Refining a nanobody against a MoaD/ThiS family protein

A glutamate on a beta strand is the only charged residue at this site on a MoaD/ThiS family protein from Bacillaceae. Nearby lie a tyrosine, a leucine and an isoleucine, bordered by mostly polar loops. Structures and outcomes here are computed rather than measured, so any verdict on binding is a prediction from a modeled interface score.

Target: MSVQITFSGSLVNQSTPEVWNVLEEEFESVILLLKKEKPSLYKKIIDSNGNFRSFVGVYLNGTQLEGHFKDIKLRQNDEVLFIGSVAGG

Starting nanobody: QVQLVESGGGLVQAGGSLRLSCAASGFTGEVFLLRWYRQAPGKEREWVAAINAITGSTYYADSVKGRFTISRDNAKNTVYLQMNSLKPEDTAVYYCNVLALDEYGRLQDYWGQGTQVTVSA

Here is the predicted structure of the unmutated complex.
């Protein structure tokens, strides 16, 4: 099972987005993988209370996730999109 | 400024086809998702289809899979919704939506004004 994770360029400080392909079956496992592999990026996405930061948009197959990701299951070819927004809007 | 203009709606008999277009312009920031939504009378707006602007992947609501096809023309900044095998329950106002950063880098949902699709029995 393969899931594609995309981080917007603004979120990773690059001119182009960063894309991962991972073998996770649960959204929460993606978050744990992020925490393990890219802790500084994890901190940009997840606040100290374990919620998505307000300046980060998170989408599964084009549908926004509201920060309750414990029970979300992932399927073959699902795509997760993390988008960084500039604060002060 | 950002503008989304839908066209292609109309009246069609059940079993027929329509192709909706959404001309998009004025984006200054990165574009992430190109989507179609619809809203039937007395119901909440519902998602229909999407294209991931980065990967090109397409996604569909279960109610339209196999009948509707979303596509884009990058050169024209135009999104299409080909609707085949139309049913009366597809009757709705169809809205184009684009998820993108604005000129200040803030994430915004941009919406068109909508185009009416009416499917008669």
């Amino acid at each position: 099972m393969s899931v594609q994770i995309t981080f917007s360029g603004s979120l990773v400080n690059q001119s182009t987005p960063e894309v991962w392909n991972v073998l996770e079956e649960e959204f929460e496992s993606v978050i744990l993988l992020l925490k393990k592999e890219k802790p500084s990026l994890y901190k940009k996405i997840i606040d100290s209370n374990g919620n998505f930061r307000s300046f980060v948009g998170v989408y599964l197959n084009g549908t926004q996730l509201e920060g309750h990701f414990k029970d979300i299951k992932l399927r073959q070819n699902d795509e997760v999109l993390f988008i960084g927004s500039v604060a002060g809007g | 400024q950002v503008q989304l203009v839908e066209s292609g709606g109309g009246l069609v008999q059940a079993g027929g086809s329509l192709r909706l277009s959404c001309a998009a312009s004025g984006f200054t920031g990165e574009v992430f998702l190109l989507r179609w939504y619809r809203q039937a009378p007395g119901k909440e707006r519902e998602w229909v289809a999407a294209i991931n602007a980065i990967t090109g992947s397409t996604y569909y609501a279960d109610s339209v899979k196999g009948r509707f096809t979303i596509s884009r023309d990058n050169a024209k900044n135009t999104v299409y919704l080909q609707m085949n095998s139309l049913k009366p329950e597809d009757t709705a106002v169809y809205y184009c939506n684009v998820l993108a950063l604005d000129e200040y880098g803030r994430l915004q949902d941009y919406w068109g004004q909508g185009t009416q699709v009416t499917v008669s029995a």

Numbering is sequential along each chain, with no antibody scheme applied. Mutations are always in the binder, and each step is compared with the reference, the best design so far. Both chains begin with a Tyr59, so watch which is meant.

Step 1. Ser57Phe scores below the reference. This CDR2 serine hydrogen-bonds to target Glu79, whereas phenylalanine can only rest against Glu79 and Gln4. A carboxylate probably gains more from a hydroxyl than from a nonpolar ring.

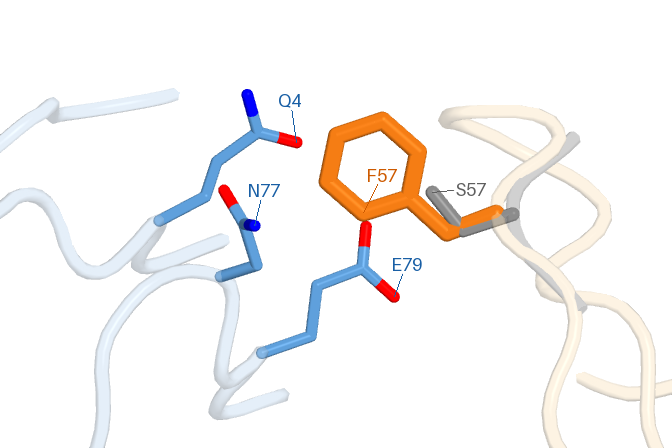
Ser57Phe beside target Gln4, Asn77 and Glu79, with the old side chain gray, the new one orange and target residues blue. The close-ups each come from a single predicted structure, whose polar contacts are dashed; the discussion ignores those that don't recur across predictions.

Step 2. Glu30Ser + Tyr59Gln + Arg106Asn scores level with the reference and is not adopted. Binder position 59, in CDR2, gives up its contacts with target Glu79 but forms hydrogen bonds to Asn61 and the Asn77 backbone, perhaps an even trade. Binder positions 30 and 106 have little contact before or after.

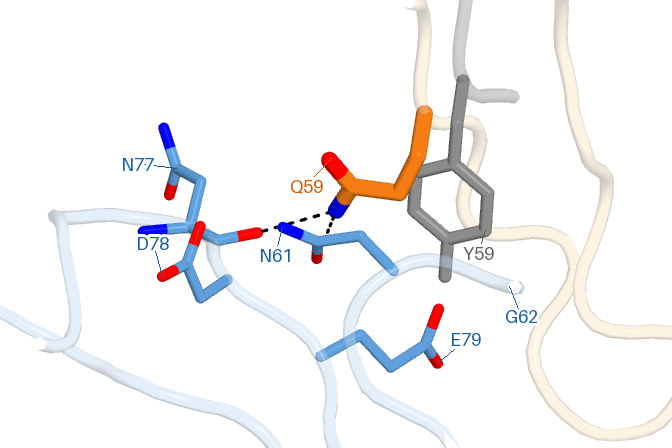
Tyr59Gln with target Asn61, Asn77 and Glu79.

Step 3. Leu99Phe is far inferior by the score. The CDR3 leucine lies against target Tyr59, and with phenylalanine there the complex cannot be modeled reliably. The rigid ring may be too large for the space.

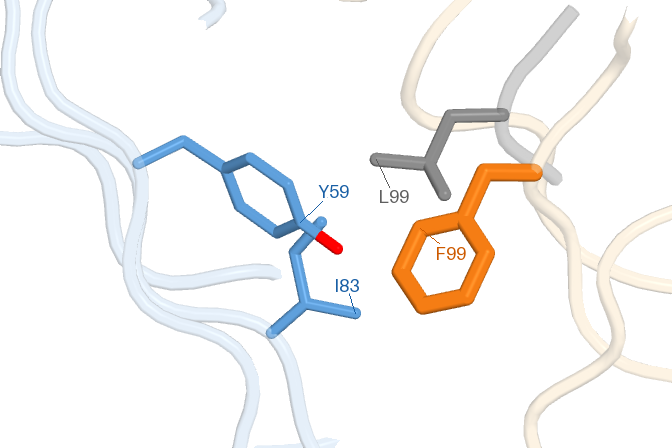
Leu99Phe with target Tyr59 and Ile83.

Step 4. Gly105Lys leaves the score about unchanged, and the reference stays. The backbone hydrogen bond from this CDR3 position to target Val86 survives, as it needs no particular side chain. Lysine also leans on Val86, to no evident benefit.

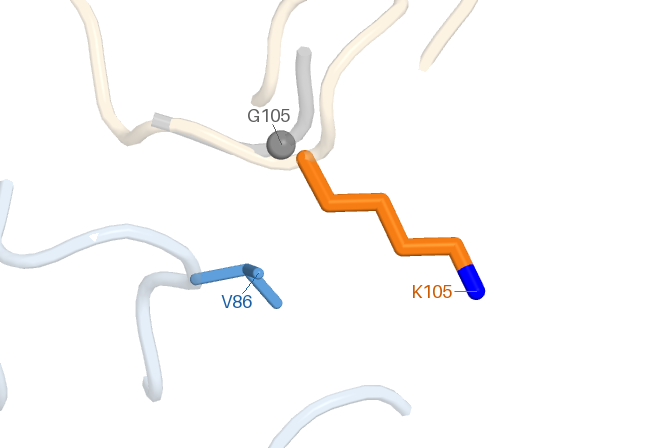
Gly105Lys next to target Val86.

Step 5. Phe32Ile + Thr55Asn + Ser57His scores far below the reference. In CDR1, Phe32 covers target Ser8, Leu81 and Ile83, while binder Thr55 and Ser57 both hydrogen-bond to target Glu79. The variant has no dependable placement, and either disturbed patch could be responsible.

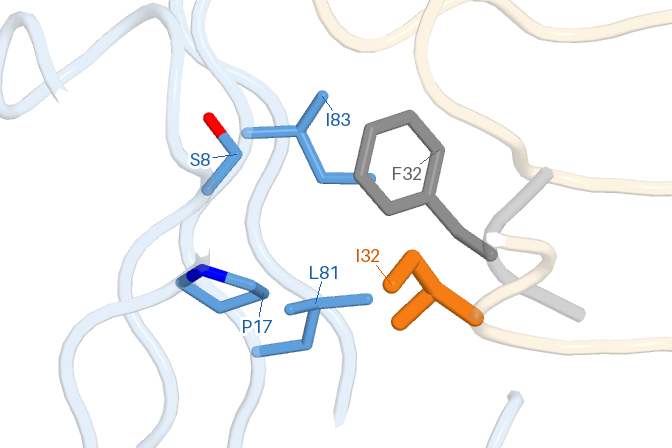
Phe32Ile with target Ser8, Leu81 and Ile83.

Step 6. Phe32Leu + Arg35Thr + Leu101Gly is much inferior by the score. It removes the ring at binder position 32, the arginine that hydrogen-bonds to the target's Gly62 backbone, and a CDR3 leucine that only grazes the site. The binding arrangement becomes uncertain, and the blame cannot be divided.

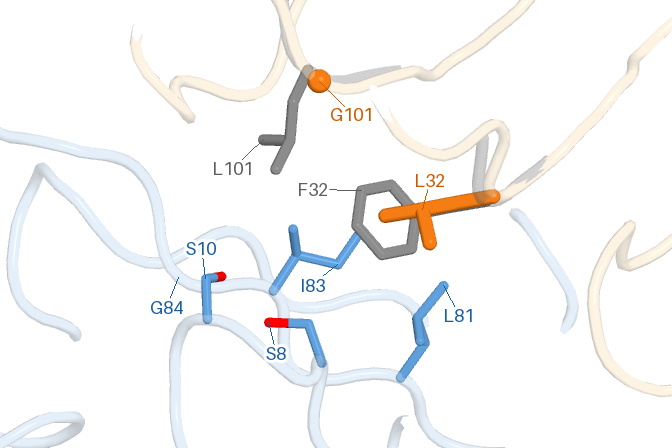
Phe32Leu and Leu101Gly, with the variant laid onto the earlier design's pose, near target Ser8, Leu81, Ile83 and Gly84.

Step 7. Glu30Asp + Thr55Ser + Leu107Pro scores below the reference. Binder position 30 stays marginal, and Ser55 keeps the hydrogen bond to target Glu79 but not threonine's packing. In CDR3, Pro107 still meets target Ile83 but loses Tyr59 and the backbone hydrogen bond to Ser85. Proline lacks an amide hydrogen and restricts the loop, making it a plausible, unproven cause.

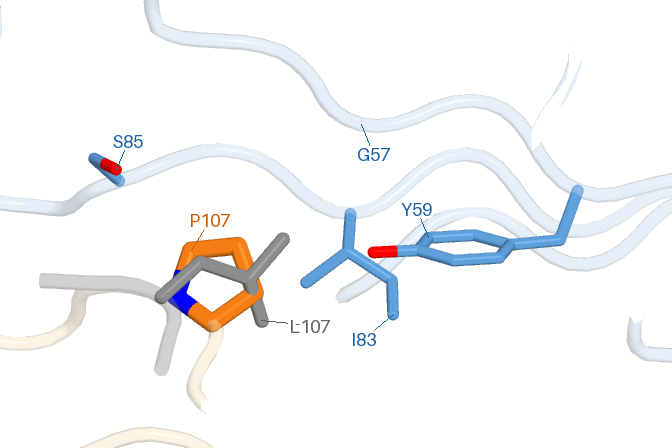
Leu107Pro with target Tyr59, Ile83 and Ser85.

Step 8. Phe32Tyr is superior by the score and becomes the reference. The ring still covers target Ser8, Leu81 and Ile83, and the binder's framework Trp47 now reaches target Thr63. No hydrogen bond appears for the added hydroxyl, so the gain may reflect a subtle change in seating.

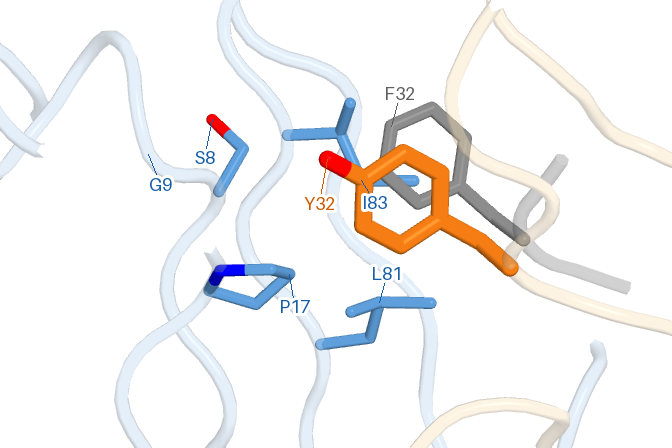
Phe32Tyr with target Ser8, Leu81 and Ile83.

Step 9. Tyr32Arg + Arg35His + Leu99Ile falls far below the reference, with no trustworthy model of the complex. A charge replaces the ring beside target Leu81 and Ile83, which probably suits them poorly. However, the binder residues facing target Gly62 and Tyr59 change too, so the cause is not isolated.

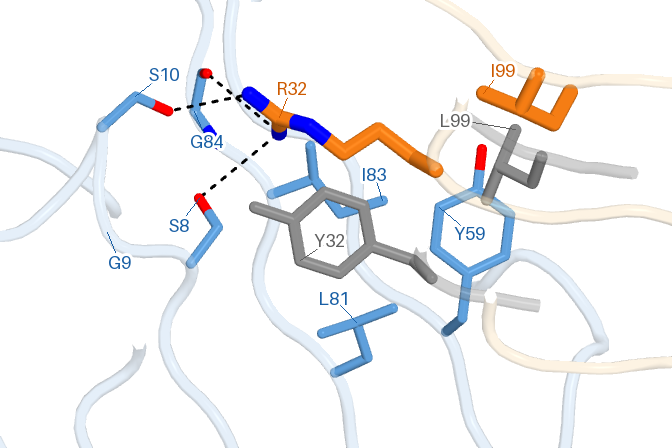
Tyr32Arg and Leu99Ile near target Ser8, Tyr59, Leu81 and Ile83.

Step 10. Asn52Gln + Tyr59Phe + Leu99Ile scores above the reference, and all three mutations carry forward. In CDR2, the longer Gln52 hydrogen-bonds to target Thr6 instead of Glu79. Binder Phe59 still lies against target Asn61 and Glu79, minus the hydrogen bond, and binder Ile99 keeps the contact with target Tyr59. Glu79 retains binder Thr55 and Ser57 as partners, so spreading polar contacts to another strand may be worth more than crowding one carboxylate.

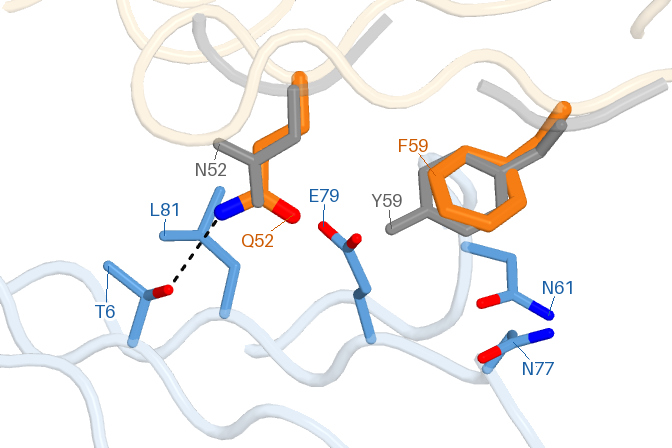
Tyr59Phe and Asn52Gln with target Thr6, Asn61 and Glu79.

Step 11. Ala53Val + Ile54Val + Tyr104Gly is superior by the score and is the new reference. In CDR2, Val54 touches target Thr6 and Pro17 as isoleucine did, and position 53 still has no lasting contact. Position 104 in CDR3 only brushes target Val86 either way. These contacts do not explain the gain.

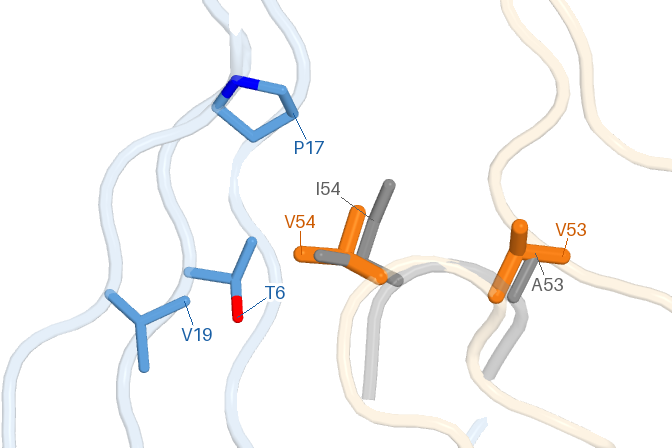
Ile54Val and Ala53Val near target Thr6, Pro17 and Val19.

Step 12. Gln52Met + Phe59Ser + Ile99Phe scores far below the reference and yields no reliable complex. Methionine cannot replace the amide's hydrogen bond to target Thr6, and serine offers little cover for Asn61 and Glu79. Phenylalanine at binder position 99 was damaging alone in step 3 and may suffice here.

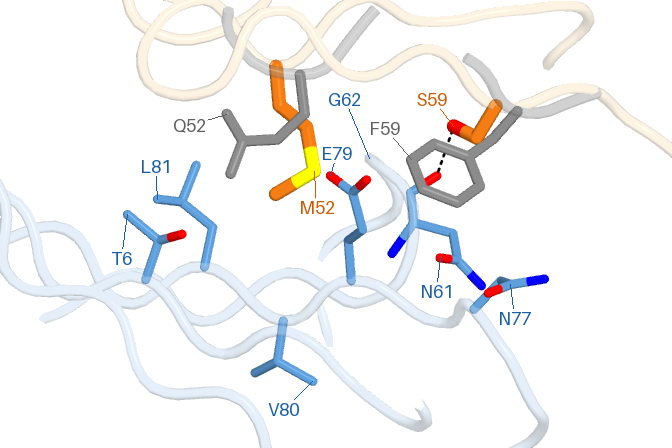
Gln52Met and Phe59Ser with target Thr6, Asn61 and Glu79.

Step 13. Leu33Tyr + Leu101Arg + Leu107Ile is far inferior by the score. In CDR1, Tyr33 keeps leucine's target partners, Tyr59, Gly62 and Leu81, and Arg101 adds hydrogen bonds to target Ser10 and the Gly84 backbone. Yet binder position 107 loses its backbone bond to target Ser85, and binder Gln52 and Glu30 lose target Thr6 and Pro17. The bulkier residues may nudge the binder out of position.

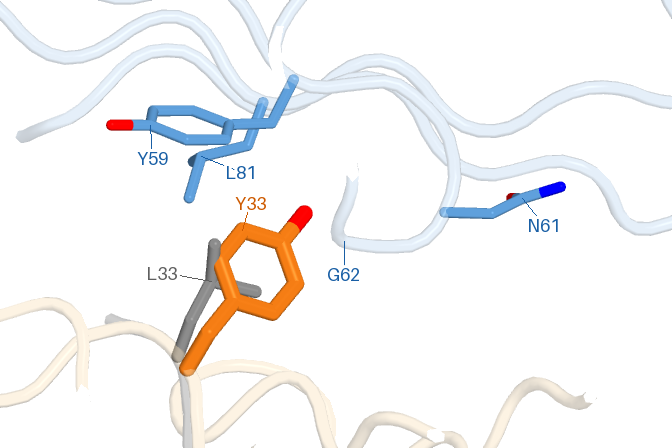
Leu33Tyr with target Tyr59, Gly62 and Leu81.

Step 14. Tyr32Met + Gln52Asn + Ser57Ile lands far below the reference. Met32 keeps the ring's target contacts and adds Pro17, Asn52 returns from target Thr6 to Glu79, and Ile57 touches Glu79 without a hydrogen bond. Binder Glu30 shifts toward target Ser8 and Gly9, while CDR3 loses its backbone bonds to target Ser85 and Val86. Such distant losses suggest a changed fit across the site.

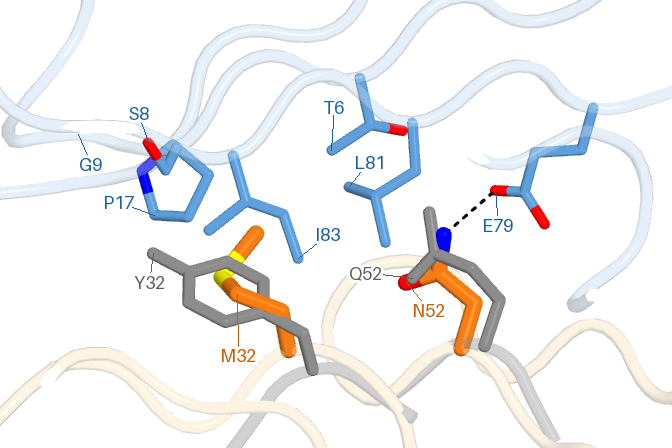
Tyr32Met and Gln52Asn with target Thr6, Ser8, Pro17, Glu79, Leu81 and Ile83.

Step 15. Tyr32Gln is much inferior by the score. Glutamine holds on to target Ile83 but loses Ser8 and Leu81, and binder Glu30 leaves target Pro17. A new contact between binder Gln52 and target Leu81 does not compensate. This single mutation suggests that the patch needs a broad ring more than a flexible polar chain.

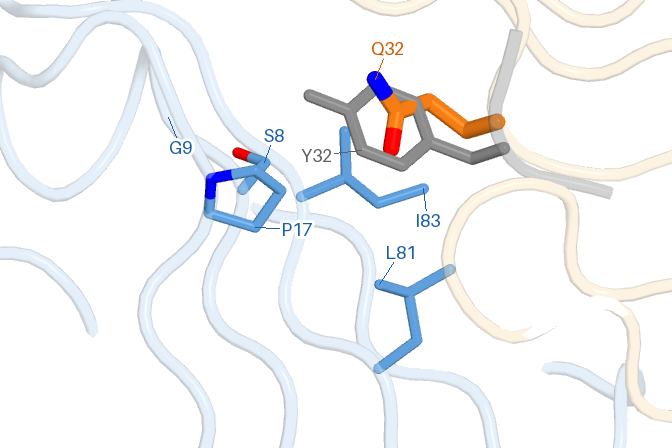
Tyr32Gln with target Ser8, Leu81 and Ile83.

Step 16. Glu30Trp + Tyr32Arg + Ser57His scores far below the reference, and its placement is unresolved. It puts a bulky residue beside target Pro17, removes the ring over Leu81 and Ile83, and replaces a hydroxyl partner of Glu79. Steps 1 and 15 make the latter two mutations suspects, but tryptophan's effect is unknown.

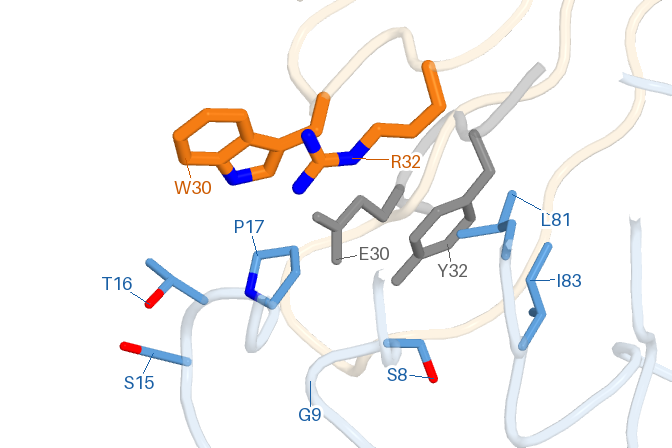
Tyr32Arg and Glu30Trp near target Ser8, Pro17, Leu81 and Ile83.

Step 17. Gln52Asn + Val54Ile + Phe59Tyr is inferior by the score. All three restore starting residues. Binder Tyr59 regains its hydrogen bond to target Glu79, and Ile54 keeps the same partners as valine. Asn52, though, loses target Thr6 and hardly reaches Glu79, and binder Glu30 loses target Pro17. This fits a useful role for Gln52 without isolating it.

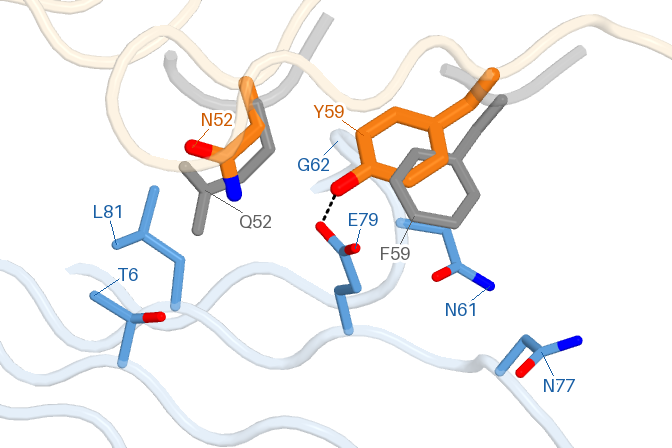
Phe59Tyr and Gln52Asn with target Thr6, Asn61, Gly62 and Glu79.

The best design is the reference from step 11, carrying Phe32Tyr + Asn52Gln + Ala53Val + Ile54Val + Tyr59Phe + Leu99Ile + Tyr104Gly. It scores far above the start, with a confidently predicted interface.

Final nanobody: QVQLVESGGGLVQAGGSLRLSCAASGFTGEVYLLRWYRQAPGKEREWVAAIQVVTGSTFYADSVKGRFTISRDNAKNTVYLQMNSLKPEDTAVYYCNVIALDEGGRLQDYWGQGTQVTVSA

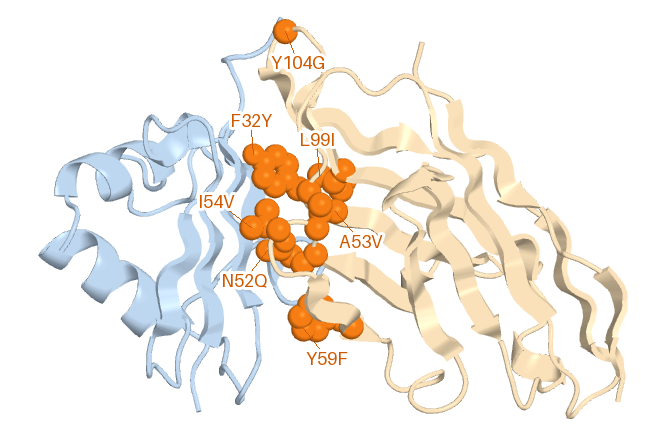
The final complex, with the target pale blue, the binder pale orange and side chains that differ from the start as orange spheres.

The predictions favor an aromatic ring at binder position 32, preferably tyrosine, over target Ser8, Leu81 and Ile83. Against target Tyr59, they favor leucine or isoleucine at binder position 99, with Leu33 alongside and Arg35 reaching the target's Gly62 backbone. Target Glu79 appears best served by small hydroxyl side chains at binder positions 55 and 57, with Phe59 against it and Gln52 reaching across to target Thr6. In CDR3, the favored designs keep Leu107 on target Ile83 and the backbone hydrogen bonds to target Ser85 and Val86.

The predictions argue against losing the ring at binder position 32, or placing phenylalanine at 99 or a bulky residue at 57. They also disfavor adding contacts at the cost of those backbone bonds, although that evidence comes from combined mutations.